# Mutating a nanobody against the penicillinase repressor

The target was the penicillinase repressor, a bacterial DNA-binding protein that regulates β-lactamase production. The modelled site combined its N-terminal segment with nearby helices and loops.

Target sequence: MPKRLDRQLTDLELELMQLVWRLGECTIRDVYEALPQGRDLAYTTVATMIKILEQKGAVTCQKKDRAITVKPRIERSQYESASLRHLNERVFQGDATTMVTRLLDESELTVEELKSLRKLLDERLRS

Starting nanobody: QVQLQESGGGLVEAGGSLRLSCLGSGLIKSLIDMGWFRQAPGKEREFVASIATVDGSTNYADSVKGRFTISRDNAKNTVYLQMSSLKPEDTAVYYCAGEYFTGDYVWGQGTQVTVSS

Computed backbone of the complex, before any changes:
């Protein structure tokens, strides 16, 4: 697995990647038009950022019917897992319990969300 | 908490064939690529082959193209390296590797391949 360009996504790259995950197979125009109302990005900026996402291996691009088709090359869960592992190792020194504790402290979880987390923990304890 | 375990190494005559296996356990779906590296005595670990998790696309080092084939069996969580037309220069410890999107790797313990002339 040869080393590629720095694959950490900037905030803007991730914003666009979120749109690509939601849209699935789409065009660059589709990504541009999916921006929230009031988001001030030029089309050319969006196109440049999609190219960067391709260089980082996050999307694939193909010319199809005179447009560039974009689709995710990685799943959202793969990005989430890689990012959490990286954070756990680099910031929390492998101490996952502390990482989860900090997340719970900083989060405003509803009672329903807490119940869902308890259910997940119970399931893991039975495995 | 991905763990990788290689098997299938051994001694083989030049021109022969060998198939390495890499069994993955844990959250292997989190990896974007799985593949193989090798390290000969006194040399740096070098890339051999990889297979992408999502679309199955493959990549090979120039030194092994046409001789080695990487493949995957998702039902068994196993990645294979089929090696043919082996040369003494292929002698090395072969490592299974998995790559996260961040560029971090997880490694197996390695399996020795020795090609005699």

Structures and outcomes alike came from computation rather than measurement, so every binding effect is at best an informed guess. Residues are numbered sequentially along each chain, without an antibody numbering scheme.

Initially, the binder's CDR1 loop hydrogen-bonded to target Gln78 and Ser81, while CDR3 reached between the target's N-terminal segment and the helix carrying Ala82. Each variant was built on, and compared with, the best design so far, called the working design.

## 1. Y100L+T102V

Y100L+T102V underperformed badly in silico. Binder Tyr100 had packed against target Ala82 and Arg85, and binder Thr102 against target Ala82 and His86. With the aromatic ring and both hydroxyls gone, the nanobody could not be placed reliably. Either mutation could have been responsible.

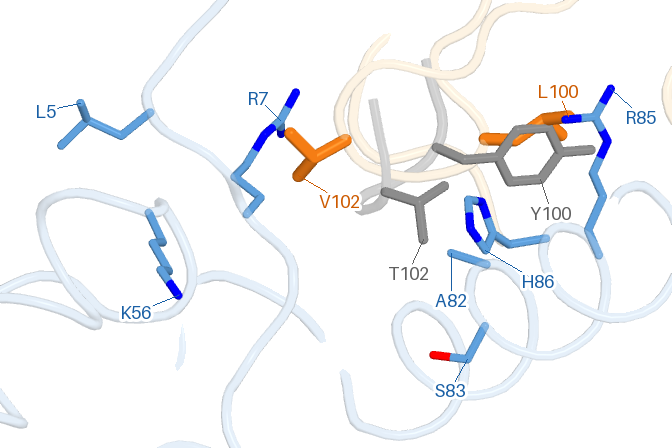
Y100L+T102V overlaid on the earlier pose near target Ala82, Arg85 and His86, with old side chains gray, new ones orange and target residues blue. These views use one predicted model apiece and draw its polar contacts as dashes; the discussion ignores those that don't recur across predictions.

## 2. V54I+F101G

With V54I+F101G, the modelled interaction became much weaker, and no dependable pose emerged. Binder Val54 had only grazed the target, whereas Phe101 had nestled among target Arg7, Leu9, Lys56, Ala58, Ile74 and Tyr79. Glycine would leave that pocket empty, making F101G the likelier cause.

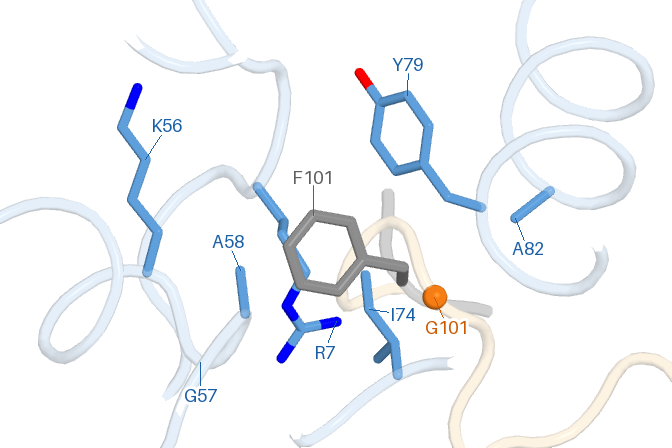
F101G among target Arg7, Lys56, Ile74 and Tyr79.

## 3. Y100K+G103D

Y100K+G103D also fell far behind in silico, with no trustworthy placement. Lysine put a positive charge where binder Tyr100 had leaned on target Arg85, possibly causing repulsion. Binder Gly103 had only brushed target Arg7, and its replacement could not be judged separately.

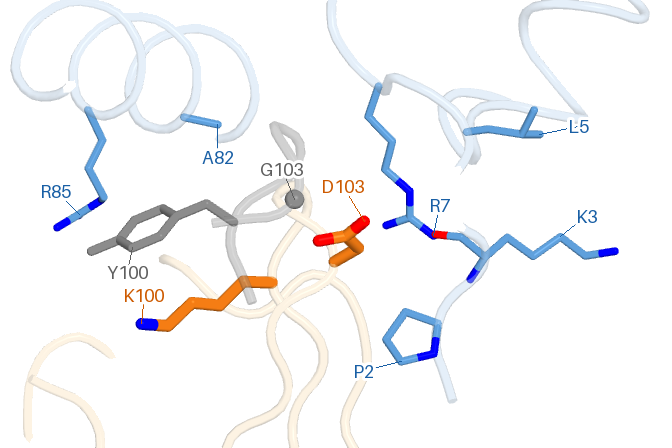
Y100K+G103D near target Arg7, Ala82 and Arg85.

## 4. T53W+T102M

T53W+T102M outperformed the start in silico and became the working design. Binder Met102 kept threonine's contacts with target Ala82 and His86 and added Gln8, Tyr79 and Ser83, suggesting that its long, flexible side chain filled the space better. In CDR2, Trp53 only skimmed the target near Gln78, as threonine had, though a contribution could not be excluded. The gain came despite binder Asp104 losing its bonds to target His86 and Arg90.

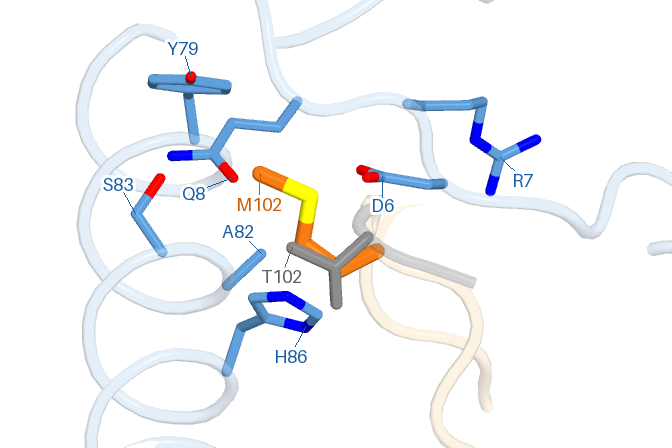
T102M beside target Gln8, Tyr79, Ala82, Ser83 and His86.

## 5. Y100V+M102W

Y100V+M102W greatly weakened the modelled interaction and left the pose uncertain. Valine may have been too short to replace binder Tyr100 against target Arg85, or tryptophan too bulky for methionine's place between target Gln8 and His86.

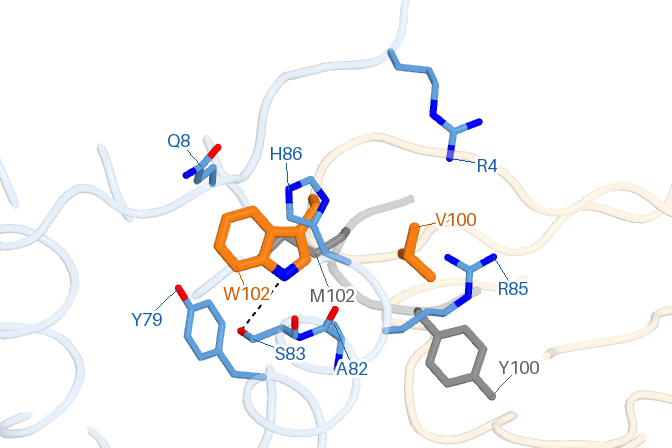
Y100V+M102W near target Gln8, Ala82, Arg85 and His86.

## 6. L31S+D104R

L31S+D104R underperformed by a wide margin in silico, yielding no credible complex. Binder Leu31 had bonded to target Gln78 through its backbone, which serine could also do, while binder Asp104 had sat beside the like-charged target Glu89. Arginine should have eased that repulsion, so these contacts did not explain the loss.

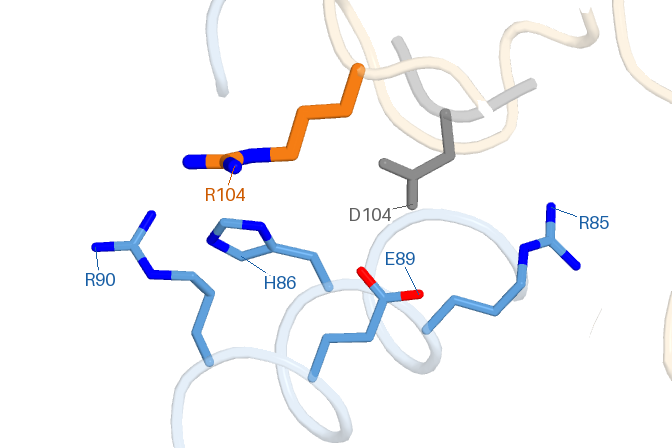
D104R near target Arg85, His86, Glu89 and Arg90.

## 7. S30D+D33E+F101G

The modelled interaction was far weaker with S30D+D33E+F101G, and its geometry was unresolved. Binder Ser30 had hydrogen-bonded to target Ser81, and binder Asp33 had formed a salt bridge with target Arg73. Either might have suffered, but a second steep loss involving F101G pointed toward the missing ring.

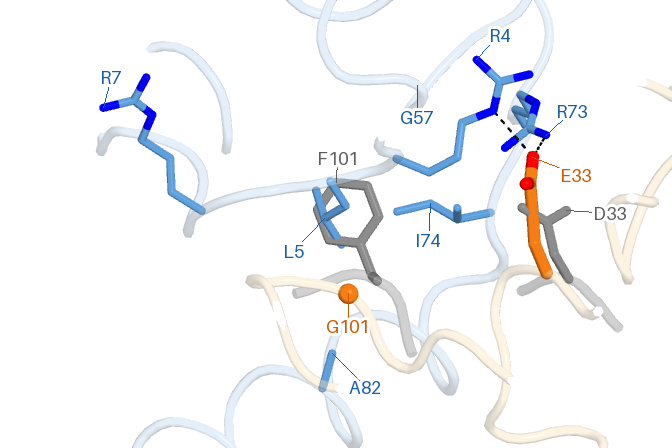
D33E+F101G near target Arg7, Arg73 and Ile74.

## 8. M102Q+G103Q

M102Q+G103Q underperformed the working design in silico. Binder Gln102 gained a hydrogen bond to target Ser83 but lost methionine's packing on target Tyr79, while binder Gln103 rested against target Arg7. Binder Val54 also left target Ile74. The new contacts apparently did not repay the lost nonpolar packing and the cost of stripping water from an amide.

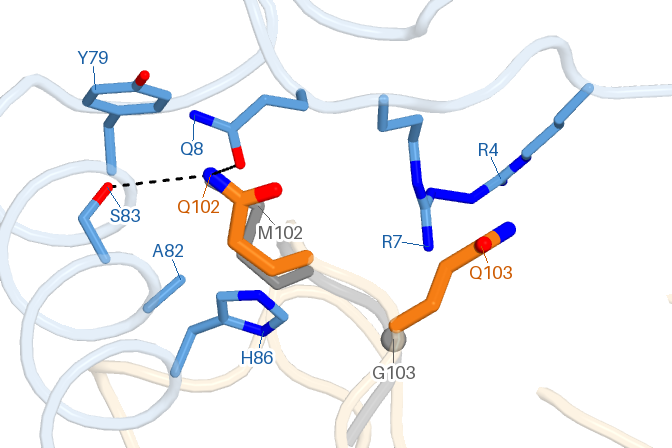
M102Q+G103Q beside target Arg7, Tyr79 and Ser83.

## 9. S57R+E99F+Y105W

S57R+E99F+Y105W weakened the modelled interaction, and no reliable pose was found. Binder Ser57 and Tyr105 had made only glancing contact with target Arg73 and Met1, respectively. Binder Glu99, however, had formed a salt bridge with target Arg7. Phenylalanine cannot do that, which offered the simplest explanation.

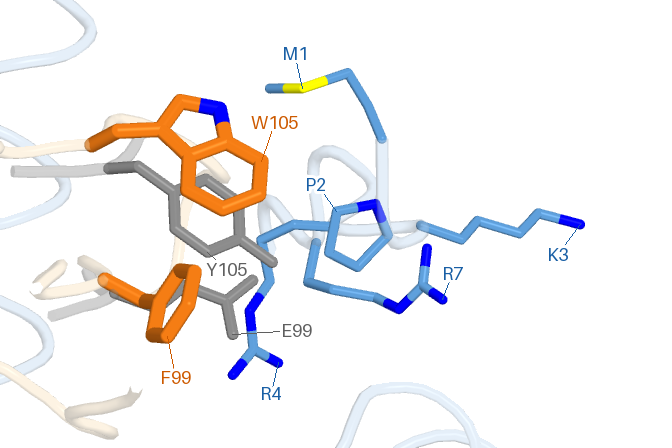
E99F+Y105W near target Met1, Arg4 and Arg7.

## 10. S30D+G103D+Y105D

S30D+G103D+Y105D strengthened the modelled interaction, and all three mutations were carried forward. Binder Asp30 traded serine's hydrogen bond to target Ser81 for a salt bridge with target Arg85. At two previously little-used positions, binder Asp103 also paired with target Arg85, and binder Asp105 with target Arg4. Elsewhere, binder Asp55 gained a bridge to target Lys71.

The added carboxylates plausibly complemented this basic surface. S30D and G103D had appeared in variants 7 and 3, so those losses probably owed more to the accompanying mutations.

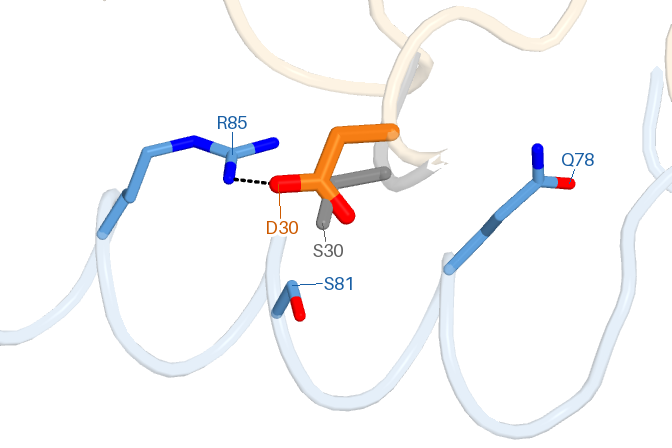
S30D beside target Gln78, Ser81 and Arg85.

## 11. K29S+I32V

K29S+I32V outperformed the working design in silico and replaced it. Binder Ser29 kept the backbone hydrogen bond to target Gln78, while the smaller binder Val32 packed against target Arg73 and Ile74 instead of Ile74 and Gln78. Binder Met102 gained a backbone hydrogen bond with target Arg4. Shedding a positive charge or trimming CDR1 may have helped the loops settle, but the two effects were not separated.

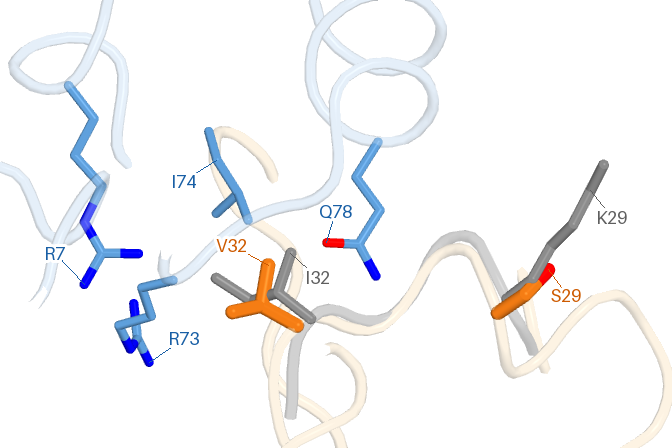
K29S+I32V near target Arg73, Ile74 and Gln78.

## 12. D104L+D105E

With D104L+D105E, the modelled interaction weakened sharply. Binder Asp104 had by now lain against target Met1, Pro2 and Lys3, hydrogen-bonding to the Lys3 backbone. Leucine, lacking a polar side chain, contacted target Arg85 instead. Binder Glu105 lost the bridge to target Arg4 despite keeping its charge, so side-chain length or a disturbance from its neighbour may have mattered.

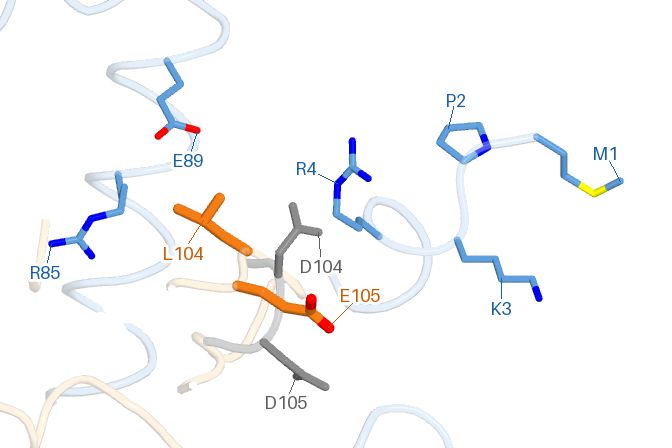
D104L+D105E near target Met1, Pro2, Lys3, Arg4 and Arg85.

## 13. D55G+F101W

In silico, D55G+F101W underperformed. Glycine removed the bridge between binder Asp55 and target Lys71. Binder Trp101 kept phenylalanine's contacts and added target Ala82, but binder Met102 exchanged target Arg7 and Tyr79 for Leu5 and His86. The pocket seemed to accept the larger ring, so the cost may have come from the missing bridge or the rearranged neighbour.

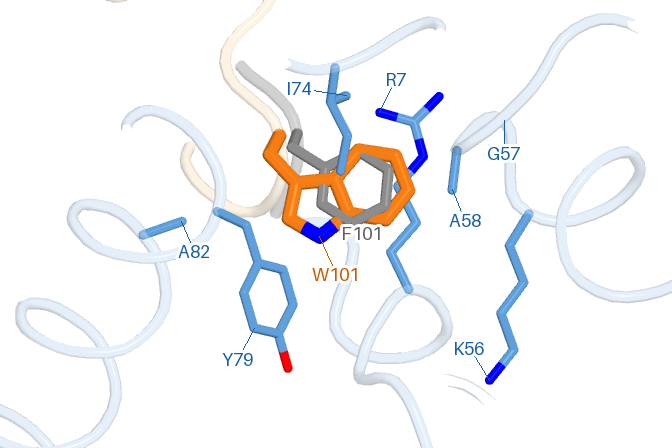
F101W among target Arg7, Lys56, Ile74, Tyr79 and Ala82.

## 14. L31V+D33A+Y100R

L31V+D33A+Y100R made the modelled interaction much weaker. Binder Val31 retained the backbone bond to target Gln78, and binder Ala33, like the aspartate before it, hardly met target Arg73. Binder Arg100 kept its backbone bond to target Arg4 but lost tyrosine's packing on target Arg85. Replacing that ring with a like charge was a plausible cause, although packing was also lost at binder Val32, Trp53 and Glu99.

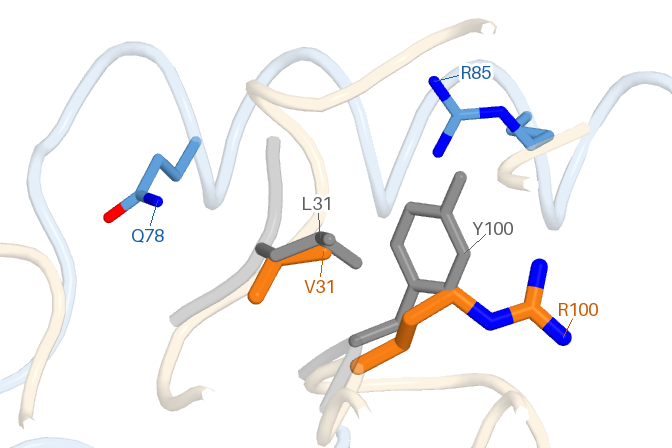
L31V+Y100R beside target Gln78 and Arg85.

## 15. L31Y+E99K

L31Y+E99K underperformed in silico, and the pose shifted. Binder Tyr31 preserved the backbone bond to target Gln78. Binder Glu99 had bridged target Arg7 and Arg73, whereas lysine found no lasting partner, probably because those arginines repelled it. Binder Phe101 also lost its backbone bond to target Arg7.

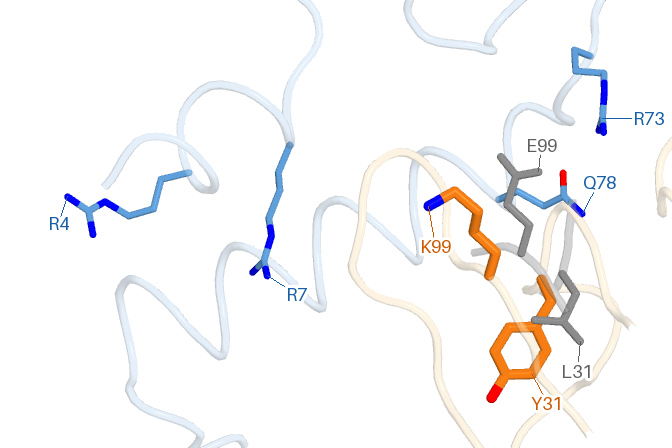
L31Y+E99K near target Arg4, Arg7, Arg73 and Gln78.

## 16. D33W+D104F

D33W+D104F underperformed heavily in silico and could not be positioned with confidence. Phenylalanine could not supply binder Asp104's hydrogen bond to the backbone of target Lys3, and tryptophan may have crowded the space near target Arg73.

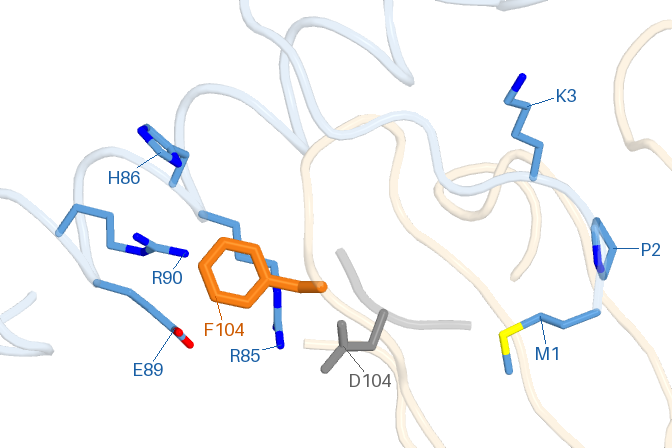
D104F near target Met1, Pro2, Lys3 and Arg85.

## The final design

Variant 11 was the best overall, carrying K29S+S30D+I32V+T53W+T102M+G103D+Y105D. It far outperformed the start in silico, and its interface was predicted with moderate confidence.

Final sequence: QVQLQESGGGLVEAGGSLRLSCLGSGLISDLVDMGWFRQAPGKEREFVASIAWVDGSTNYADSVKGRFTISRDNAKNTVYLQMSSLKPEDTAVYYCAGEYFMDDDVWGQGTQVTVSS

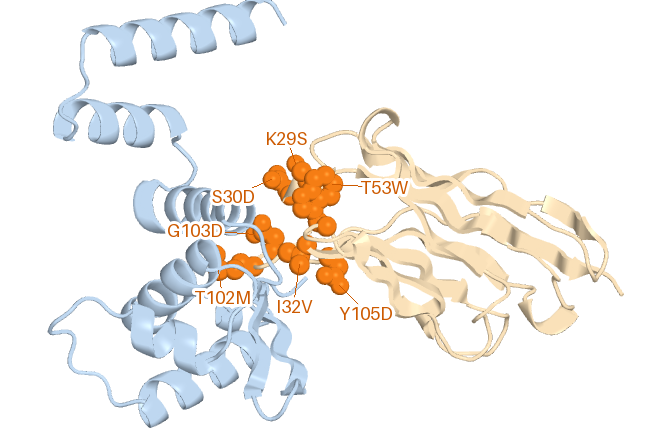
The final complex, with the target pale blue, the binder pale orange and side chains that differ from the start as orange spheres.

## What this target wants from a binder

The predictions favored a CDR3 core of aromatic and nonpolar side chains: Tyr100 against target Arg85, Phe101 in the pocket around target Ile74 and Tyr79, and flexible Met102 beside target Gln8 and Ala82. CDR1 held target Gln78 through backbone bonds at positions 29 and 31.

Around that core, they favored acidic binder residues. Asp30 and Asp103 met target Arg85, Asp55 met target Lys71, Glu99 met target Arg7 and Arg73, and Asp105 met target Arg4. Binder Asp104 held the target's N-terminal backbone.

They argued against removing the rings at binder positions 100 and 101, replacing Met102 with glutamine or tryptophan, or giving up the acids at 55, 99 and 104. Because every variant combined mutations, these preferences for individual positions remain inferences.